The target is endoribonuclease YbeY from Eubacteriales.

Target sequence: MRVEIDDTQSAVPVDGHVISAVRMAAEKTVDVTGFGFDVTVDVVLTDDAGIRALNREHRGRDEPTDVLSFPMLEYSRPLAPSYTEADSDGEGGLLLGSIAVSLERVGRQAGEYGHGFERELGFAVVHGMLHLLGYGHDTPDGEREMFGLQESVLGSMGLGRR

Starting minibinder: MSKEERKKKRIKAALRKFLIKIGLPDIDVDNLTDEEPIKIKKLVKENIREISVPILLYYYLMNFKQ

Co-folded model of the target and the binder:
Amino acid sequence: MRVEIDDTQSAVPVDGHVISAVRMAAEKTVDVTGFGFDVTVDVVLTDDAGIRALNREHRGRDEPTDVLSFPMLEYSRPLAPSYTEADSDGEGGLLLGSIAVSLERVGRQAGEYGHGFERELGFAVVHGMLHLLGYGHDTPDGEREMFGLQESVLGSMGLGRR
Amino acid sequence: MSKEERKKKRIKAALRKFLIKIGLPDIDVDNLTDEEPIKIKKLVKENIREISVPILLYYYLMNFKQ
Repeated sequence: MRVEIDDTQSAVPVDGHVISAVRMAAEKTVDVTGFGFDVTVDVVLTDDAGIRALNREHRGRDEPTDVLSFPMLEYSRPLAPSYTEADSDGEGGLLLGSIAVSLERVGRQAGEYGHGFERELGFAVVHGMLHLLGYGHDTPDGEREMFGLQESVLGSMGLGRR
Repeated sequence: MSKEERKKKRIKAALRKFLIKIGLPDIDVDNLTDEEPIKIKKLVKENIREISVPILLYYYLMNFKQ
């Protein structure tokens, strides 16, 4: 798996712990779900202004959020992609798509929820990854399944509830 | 292959997939005409809320001069 991280913001300092948390959250999501393909994912680290602009342009919502996902693959059900040669990463895997994360929003949410920043960041990345893997939360059952997976992945990273 | 060359390859892959979805599979993303980037940018803006466009492709297109 390849996790391509692009830091486009200066609101929150990005050190090796931030980079490792993002990479591990993405990798552990693929591992825990048992997704059957090698993948490349693009993760853009942004701020509230940057993610607000993306949310407005792509979804018609002029407001900040913590994470947005932009899937390249279509799914018949979670983890079951429909793909062609056009979805190849050129390294034997699939192009999964993109995630945008506002580190500024994550920081506020960590403070509000009483979590460490790394746990809140991991939660946001896992959430974005599950959307790229074909999960949704439009139903109560789908939302419950996604939440359970998010806690399971965080637990595998040593960032579970304690 | 450099990090930037791999990034451009991913951008082109996303562009090919978008063009197929909107019924323009014959556009050669490796050899765009002078007019095609402007038309593609317009088509992306018109379809962006209905067809997923990865962030890298979106940012790439917004850097095209109109």

Nothing here is measured: the structures and all effects on binding are computed predictions.

Q: Suppose Val53→Leu were present, in a binder loop where the valine only grazes the target's His58 and Phe70. Would this mutant be a poorer binder?

A: Yes, it is predicted to be poorer, so the starting design remains the parent sequence, the best so far and the basis for the next mutant. Leucine grazes the same residues, and some new packing appears elsewhere. The contacts do not explain the drop.

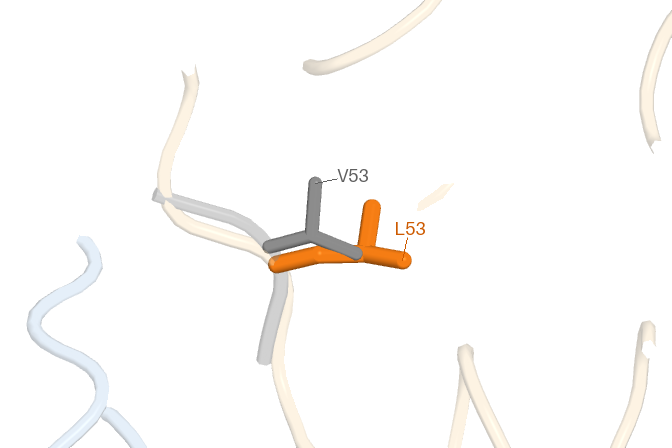
Val53→Leu, with the old side chain gray and the new one orange; target residues, blue in these close-ups, are too distant to appear here. Here and below, any dashes link polar atoms that lie close in one sampled model; the text follows the consensus of the predictions, so the two can differ.

Q: Lys9, on the binder's first helix, has no lasting contact with the target. Were the binder to carry Lys9→Tyr, how would it fare relative to the parent sequence?

A: Better, by prediction, and Tyr9 joins the parent sequence. The tyrosine lies against Asp89 and Gly90 in a target loop and hydrogen-bonds to the Gly90 backbone. Glycine leaves the main chain exposed, which probably suits a flat ring with a polar tip.

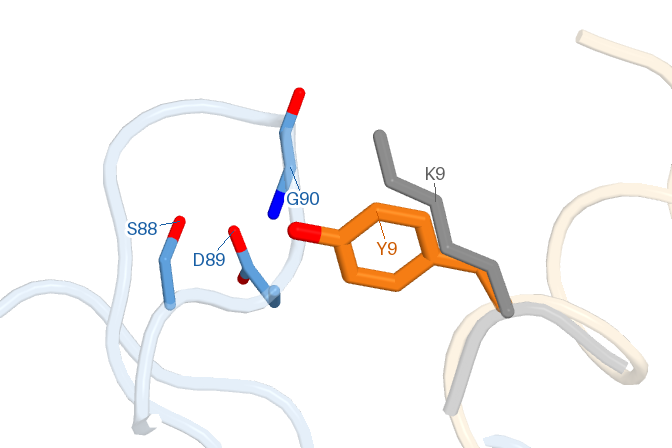
Lys9→Tyr beside the target's Ser88, Asp89 and Gly90.

Q: Is binding lost with Lys45→Leu, which replaces a second-helix lysine that has no steady partner on the target?

A: No, predicted binding is preserved, though with no gain the mutation is not kept. The leucine merely brushes the target's Glu57, probably burying too little surface to matter.

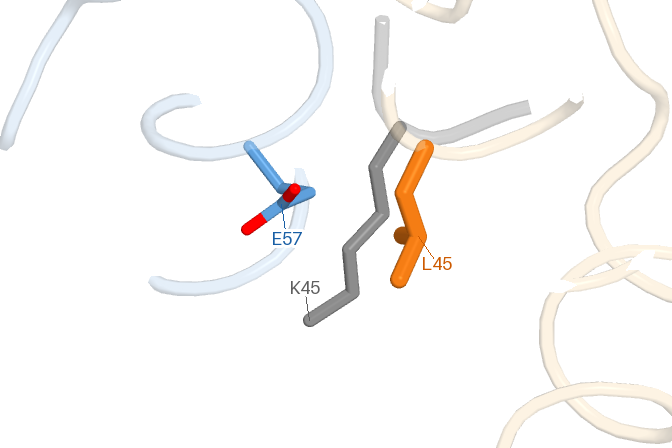
Lys45→Leu near the target's Glu57.

Q: The binder's Tyr58, on the third helix, rests against Leu54, Glu57 and His58 of a target helix. Can I order Tyr58→Lys without worrying about losing binding?

A: No, binding is expected to drop, and Tyr58 stays. Lysine forms a salt bridge with Glu57 but gives up the ring's packing. The binder's Tyr59 also leaves the target's Leu54 and hydrogen-bonds to its Asp6. An exposed ion pair, competing with water, seems a poor trade for broad aromatic contact.

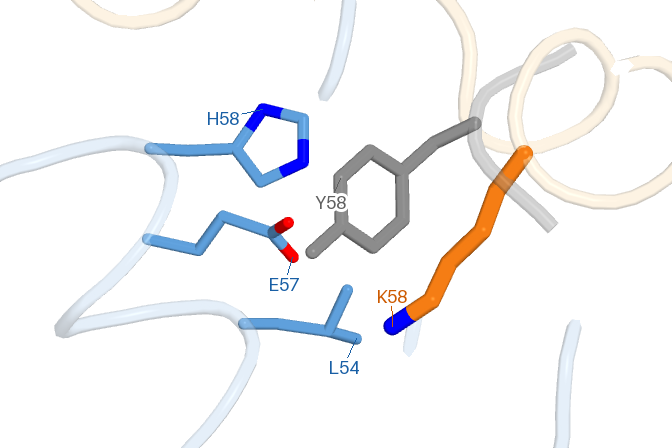
Tyr58→Lys with the target's Leu54, Glu57 and His58.

Q: Suppose Ala13→Phe were present, where the first-helix alanine lightly touches the target's Met72, Ala86 and Leu95. Would the binder become poorer?

A: Yes, the prediction is for a poorer binder, and the mutant is set aside. The phenylalanine meets the target's Ser88, Asp89 and Gly90, while the binder's Tyr9 loses its packing against Asp89. The two rings, one helical turn apart, may be competing for the same loop.

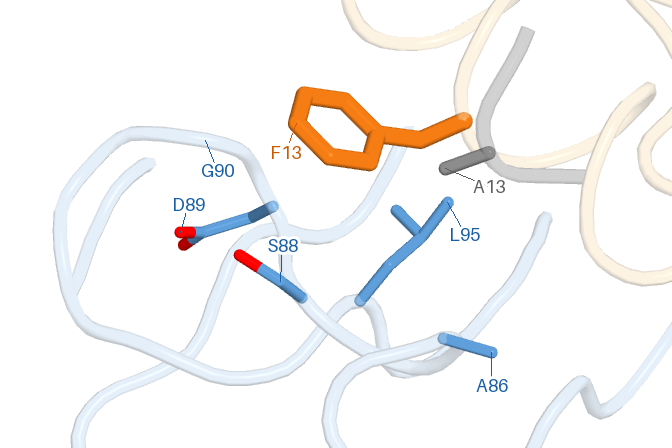
Ala13→Phe among the target's Ala86, Ser88, Asp89, Gly90 and Leu95.

Q: The binder's neighbouring Ala14 just reaches the target's Met72. With Ala14→Lys, how would it fare against the parent sequence?

A: It is predicted to fare far worse, so Ala14 remains. The new contacts look attractive: on the target, lysine finds a salt bridge with Asp42, packing with Met72 and a hydrogen bond with Ser98. However, the binder's Ile55 loses its backbone hydrogen bond to Ser98. The long side chain probably intrudes on a tight spot and disturbs something more valuable than it adds.

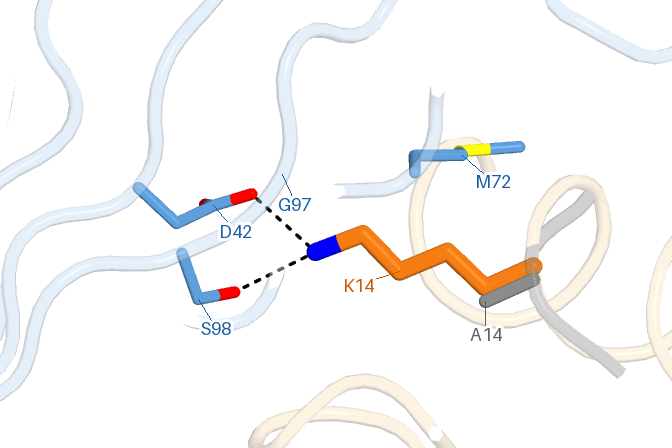
Ala14→Lys with the target's Asp42, Met72, Gly97 and Ser98.

Q: Arg49, on the binder's second helix, hydrogen-bonds to the backbone of the target's Arg56 and leans on its Gly60. Is binding lost with Arg49→Ala?

A: Yes, computed binding declines, and the arginine is retained. Alanine makes no lasting contact. Backbone carbonyls near the end of a helix often lack partners, and arginine's reach and hydrogen-bond donors plausibly suit them.

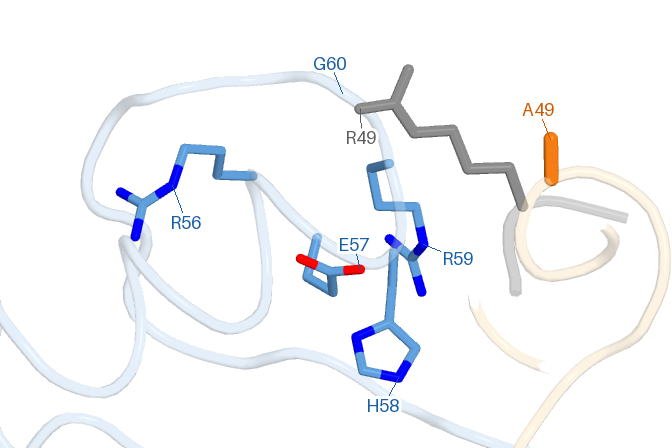
Arg49→Ala alongside target residues Arg56 through Gly60.

Q: The binder's first residue only skims the target's Glu91. Can I order Met1→Arg without risking binding?

A: Yes, binding is predicted to hold steady, and the parent sequence is unchanged. Arginine also just skims Glu91, with no salt bridge. A chain end may be too mobile to profit from an opposite charge nearby.

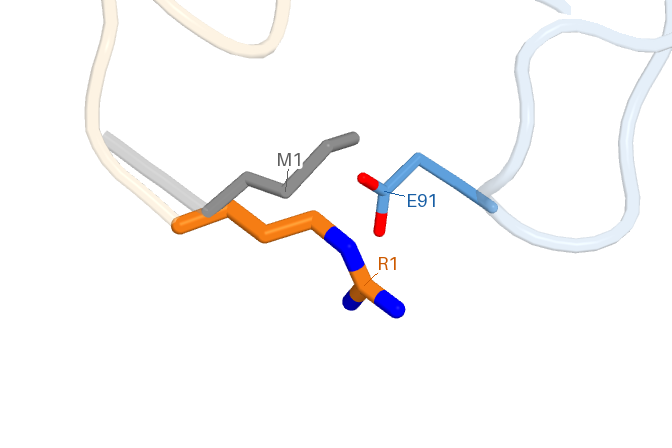
Met1→Arg near the target's Glu91.

Q: Suppose Leu56→Thr were present, replacing a third-helix leucine that sits against the target's Asp42. Would this be a poorer binder?

A: No, it is modelled as about as good as before, and is not carried forward. Threonine still sits against Asp42, suggesting that this contact does not depend on leucine's greasy bulk.

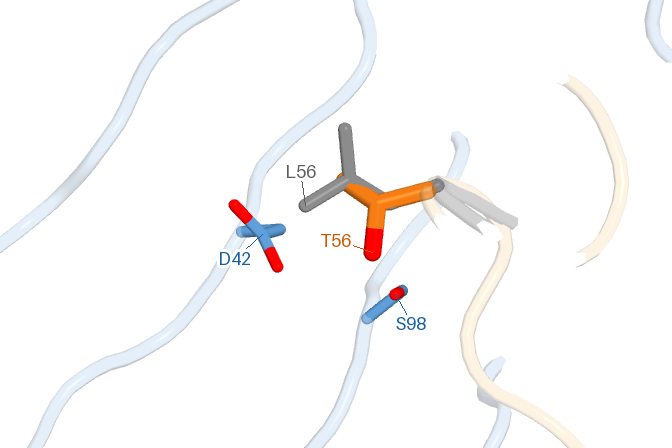
Leu56→Thr beside the target's Asp42 and Ser98.

Q: Ser52, in the binder loop before the third helix, nestles against the target's Pro71 and hydrogen-bonds to its backbone. Were the binder to carry Ser52→Gly, how would it compare with the parent sequence?

A: It is expected to do worse, so serine stays. Glycine keeps no steady hold on the target. The missing hydroxyl is the likely cause, and a floppier loop may add to the cost.

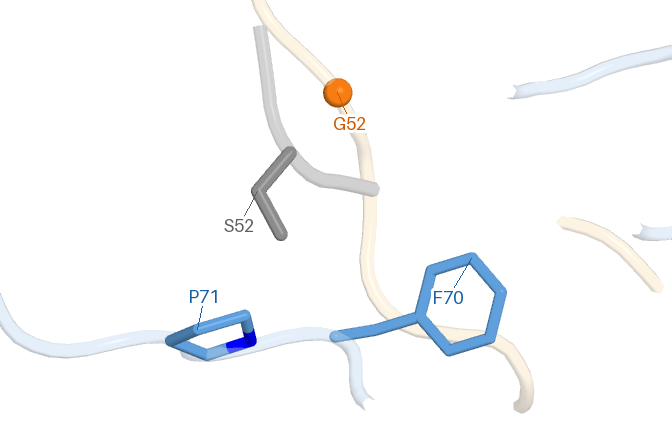
Ser52→Gly with the target's Phe70 and Pro71.

Q: Is binding lost with Arg10→Glu/Lys21→Gly/Ile55→Val? In the parent sequence, Arg10 lies against the target's Glu4, Asp42 and Leu95, forming a salt bridge with Asp42, and Lys21 pairs with the target's Glu74. Ile55 fits among the target's Val44, Phe70, Ser98, Ile99 and Ala100.

A: Yes, predicted binding falls sharply, and the mutant is dropped. Glu10 still touches Leu95 but puts negative charge beside Asp42, and Gly21 loses the salt bridge. Val55 keeps the backbone hydrogen bond to Ser98 and picks up the target's Leu54, but no longer reaches Ile99 or Ala100. Each change could hurt, and their shares cannot be separated.

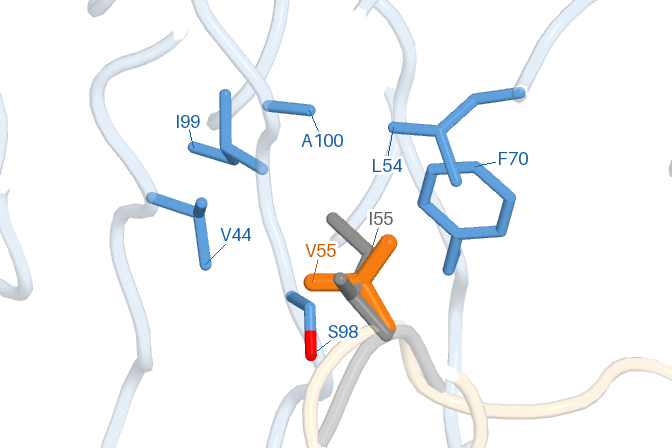
Ile55→Val among the target's Val44, Leu54, Phe70, Ser98, Ile99 and Ala100.

Q: Can I order Leu56→Tyr, again replacing the leucine that rests on the target's Asp42, without fear of losing binding?

A: Yes, binding is predicted to improve, and Tyr56 enters the parent sequence. Tyrosine rests on Asp42 too. Nearby, the binder's Arg10 stops packing against Asp42 and gains a salt bridge with the target's Glu4, while the binder's Ala14 settles against the target's Met72. Since leucine and threonine perform alike, the benefit may come from the ring's broader surface or from these neighbouring adjustments.

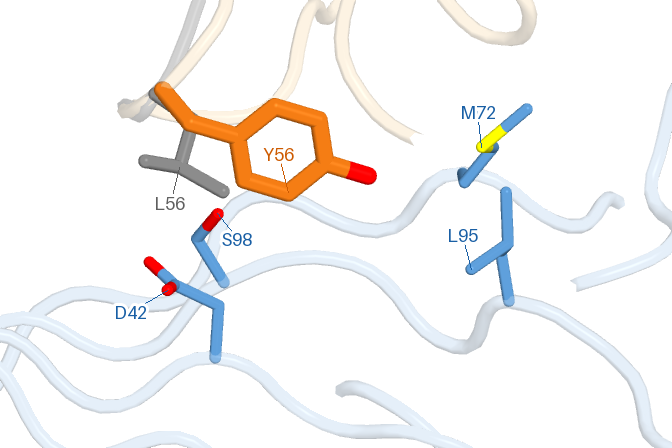
Leu56→Tyr with the target's Asp42, Met72, Leu95 and Ser98.

Q: Suppose Tyr60→Phe were present, at a third-helix position with no regular target contact. Would binding be poorer?

A: No, it is computed to be about the same, and Tyr60 stays. Phenylalanine does not engage the target either, so the hydroxyl appears unimportant. The binder's Ala14 slips off the target's Met72 at no evident cost.

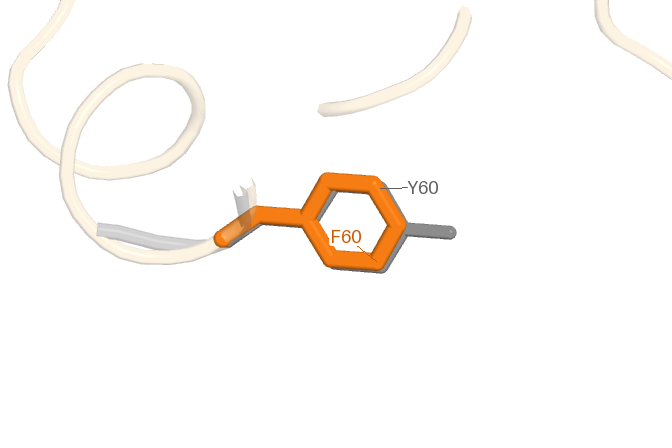
Tyr60→Phe, with no target residue near enough to draw.

Q: The binder's Lys3 grazes the target's Glu4 and Ile5. Its Arg10 now forms salt bridges with the target's Glu4 and Asp42 and touches Leu95, and its Arg49 leans on the target's Arg59. How would Lys3→Leu/Arg10→Asn/Arg49→Glu fare relative to the parent sequence?

A: Worse, according to the prediction, and none of the mutations is kept. Leu3 only brushes Glu4, Asn10 scarcely reaches the target's Thr40 and Leu95, and Glu49 has no steady partner. Losing the arginines is the probable cause, in line with Arg49→Ala, though this mutant isolates neither.

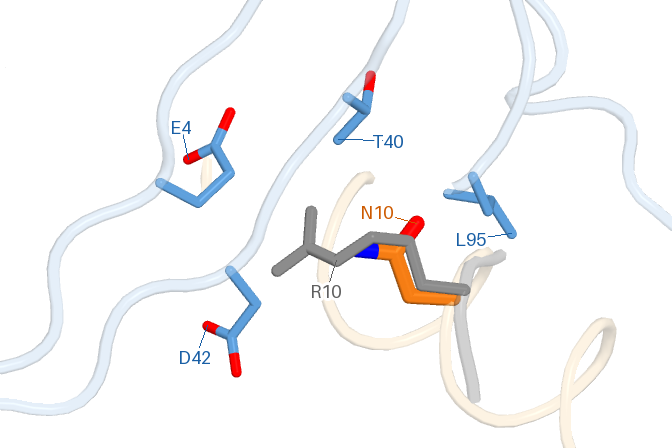
Arg10→Asn with the target's Glu4, Thr40, Asp42 and Leu95.

Q: Is binding lost with Ile27→Val/Val44→Phe/Glu50→Lys? The first of these binder residues sits in a loop and the others in the second helix, all without steady target contact.

A: No, predicted binding improves, and all three pass into the parent sequence. The new side chains do not engage the target either. Elsewhere, the binder's Ile48 gains packing against the target's Glu57, while its Arg10 loses the salt bridge to the target's Asp42 and its Tyr59 eases off the target's Leu54. These contacts offer no clear explanation. A shift in the binder's own packing, or more positive charge facing an acidic surface, could contribute, but no single mutation can be credited.

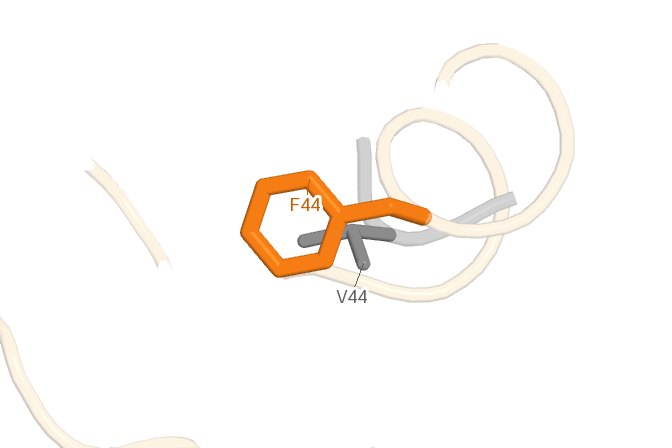
The binder's Val44→Phe, with no target residue close enough to show.

Q: The binder's Tyr60 still has no steady target contact in this parent sequence. Can I order Tyr60→Phe here without worrying about binding?

A: Yes, binding is again expected to hold steady, and the mutation is not adopted. Phe60 stays clear of the target. The salt bridge from the binder's Arg10 to the target's Asp42 returns, suggesting that this particular pairing can come and go with little effect.

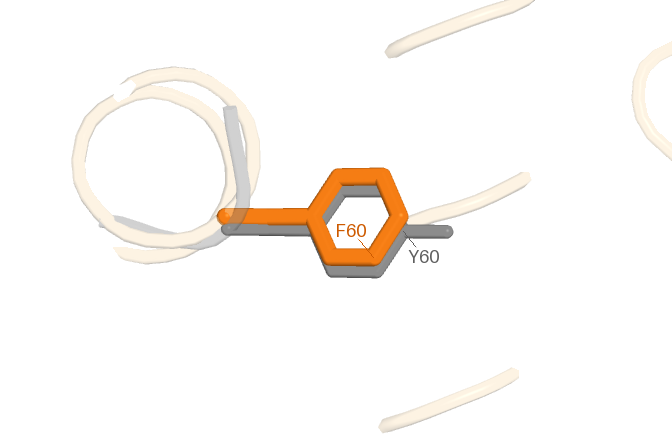
Tyr60→Phe in the updated parent sequence, with no target residue within drawing range.

Q: Suppose Tyr59→Glu were present, where the third-helix tyrosine now only grazes the target's Leu54. Would the binder become poorer?

A: No, it is predicted to be about as good, and the parent sequence stands. Glutamate comes close to the target's Asp6, a like charge, without apparent penalty. Water may screen the repulsion, and the ring had little contact to lose.

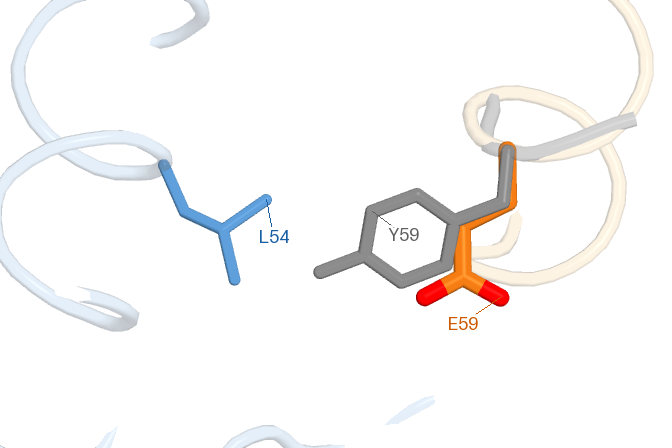
Tyr59→Glu near the target's Leu54.

Q: Pro54, in the binder loop just before Ile55, fits against the target's Met72 and Gly97. Were the binder to carry Pro54→Trp, how would it fare?

A: It is predicted to be far worse than the parent sequence, which keeps its proline. Tryptophan retains those partners and adds packing and a hydrogen bond with the target's Asp42, so the contacts alone do not account for the loss. Proline probably holds the loop in shape, and a bulky indole may strain the fit.

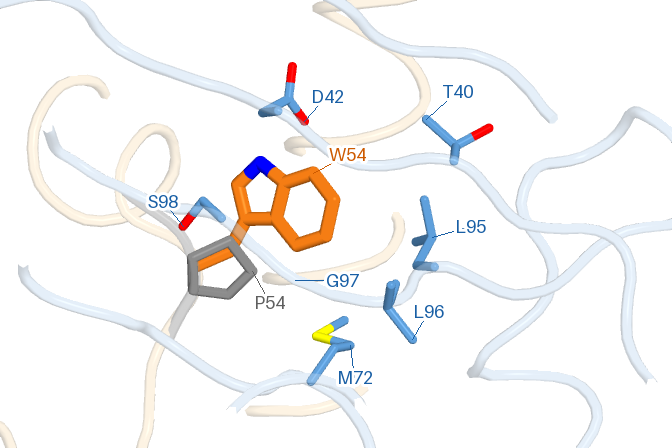
Pro54→Trp among target residues including Asp42, Met72, Gly97 and Ser98.

The best design overall carries Lys9→Tyr/Ile27→Val/Val44→Phe/Glu50→Lys/Leu56→Tyr. It is predicted to bind far better than the starting design, and its interface is modelled with confidence.

Final sequence: MSKEERKKYRIKAALRKFLIKIGLPDVDVDNLTDEEPIKIKKLFKENIRKISVPIYLYYYLMNFKQ

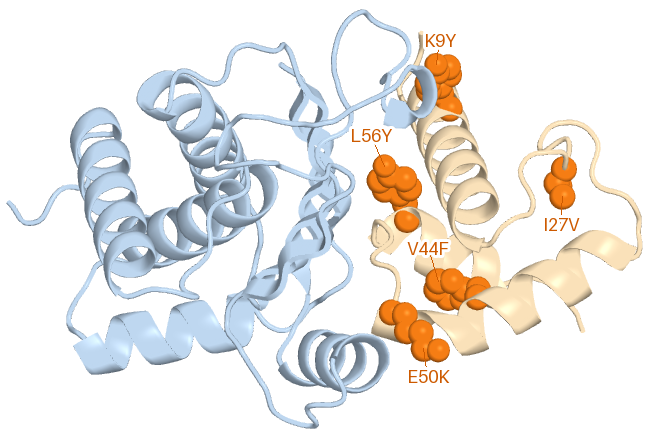
The whole final complex, with the target pale blue, the binder pale orange and the side chains that differ from the start as orange spheres.

For this target, the predictions favor a closely fitted centre built from binder positions 52 to 55. That means a serine at 52 to bond with the backbone of the target's Pro71, valine over leucine at 53, and a compact proline at 54. Ile55 supplies hydrophobic packing on the target's strands and a backbone hydrogen bond to its Ser98, although it is never mutated alone.

Around that centre they favor tyrosines: at binder position 9 against the target's Asp89 and Gly90, at 56 over its Asp42, and at 58 on the helix bearing its Leu54, Glu57 and His58. Long, positive side chains also appear to suit this surface. The binder's Arg49 reaches target backbone, while its Arg10, Lys17 and Lys21 pair with the target's Glu4, Asp87 and Glu74, respectively; of these, only Arg49 is tested by itself. The binder's Val27, Phe44 and Lys50 are favored as a group, despite making no steady contact with the target.

The predictions argue against large side chains at binder positions 13, 14 and 54, against stripping the hydrogen-bonding groups from 49 and 52, and against trading the ring at 58 for a salt bridge. Negative charge at 10 is suspect too, whereas positions 1, 45, 59 and 60 tolerate the mutations tried. New contacts seem to help most when they leave the existing fit intact.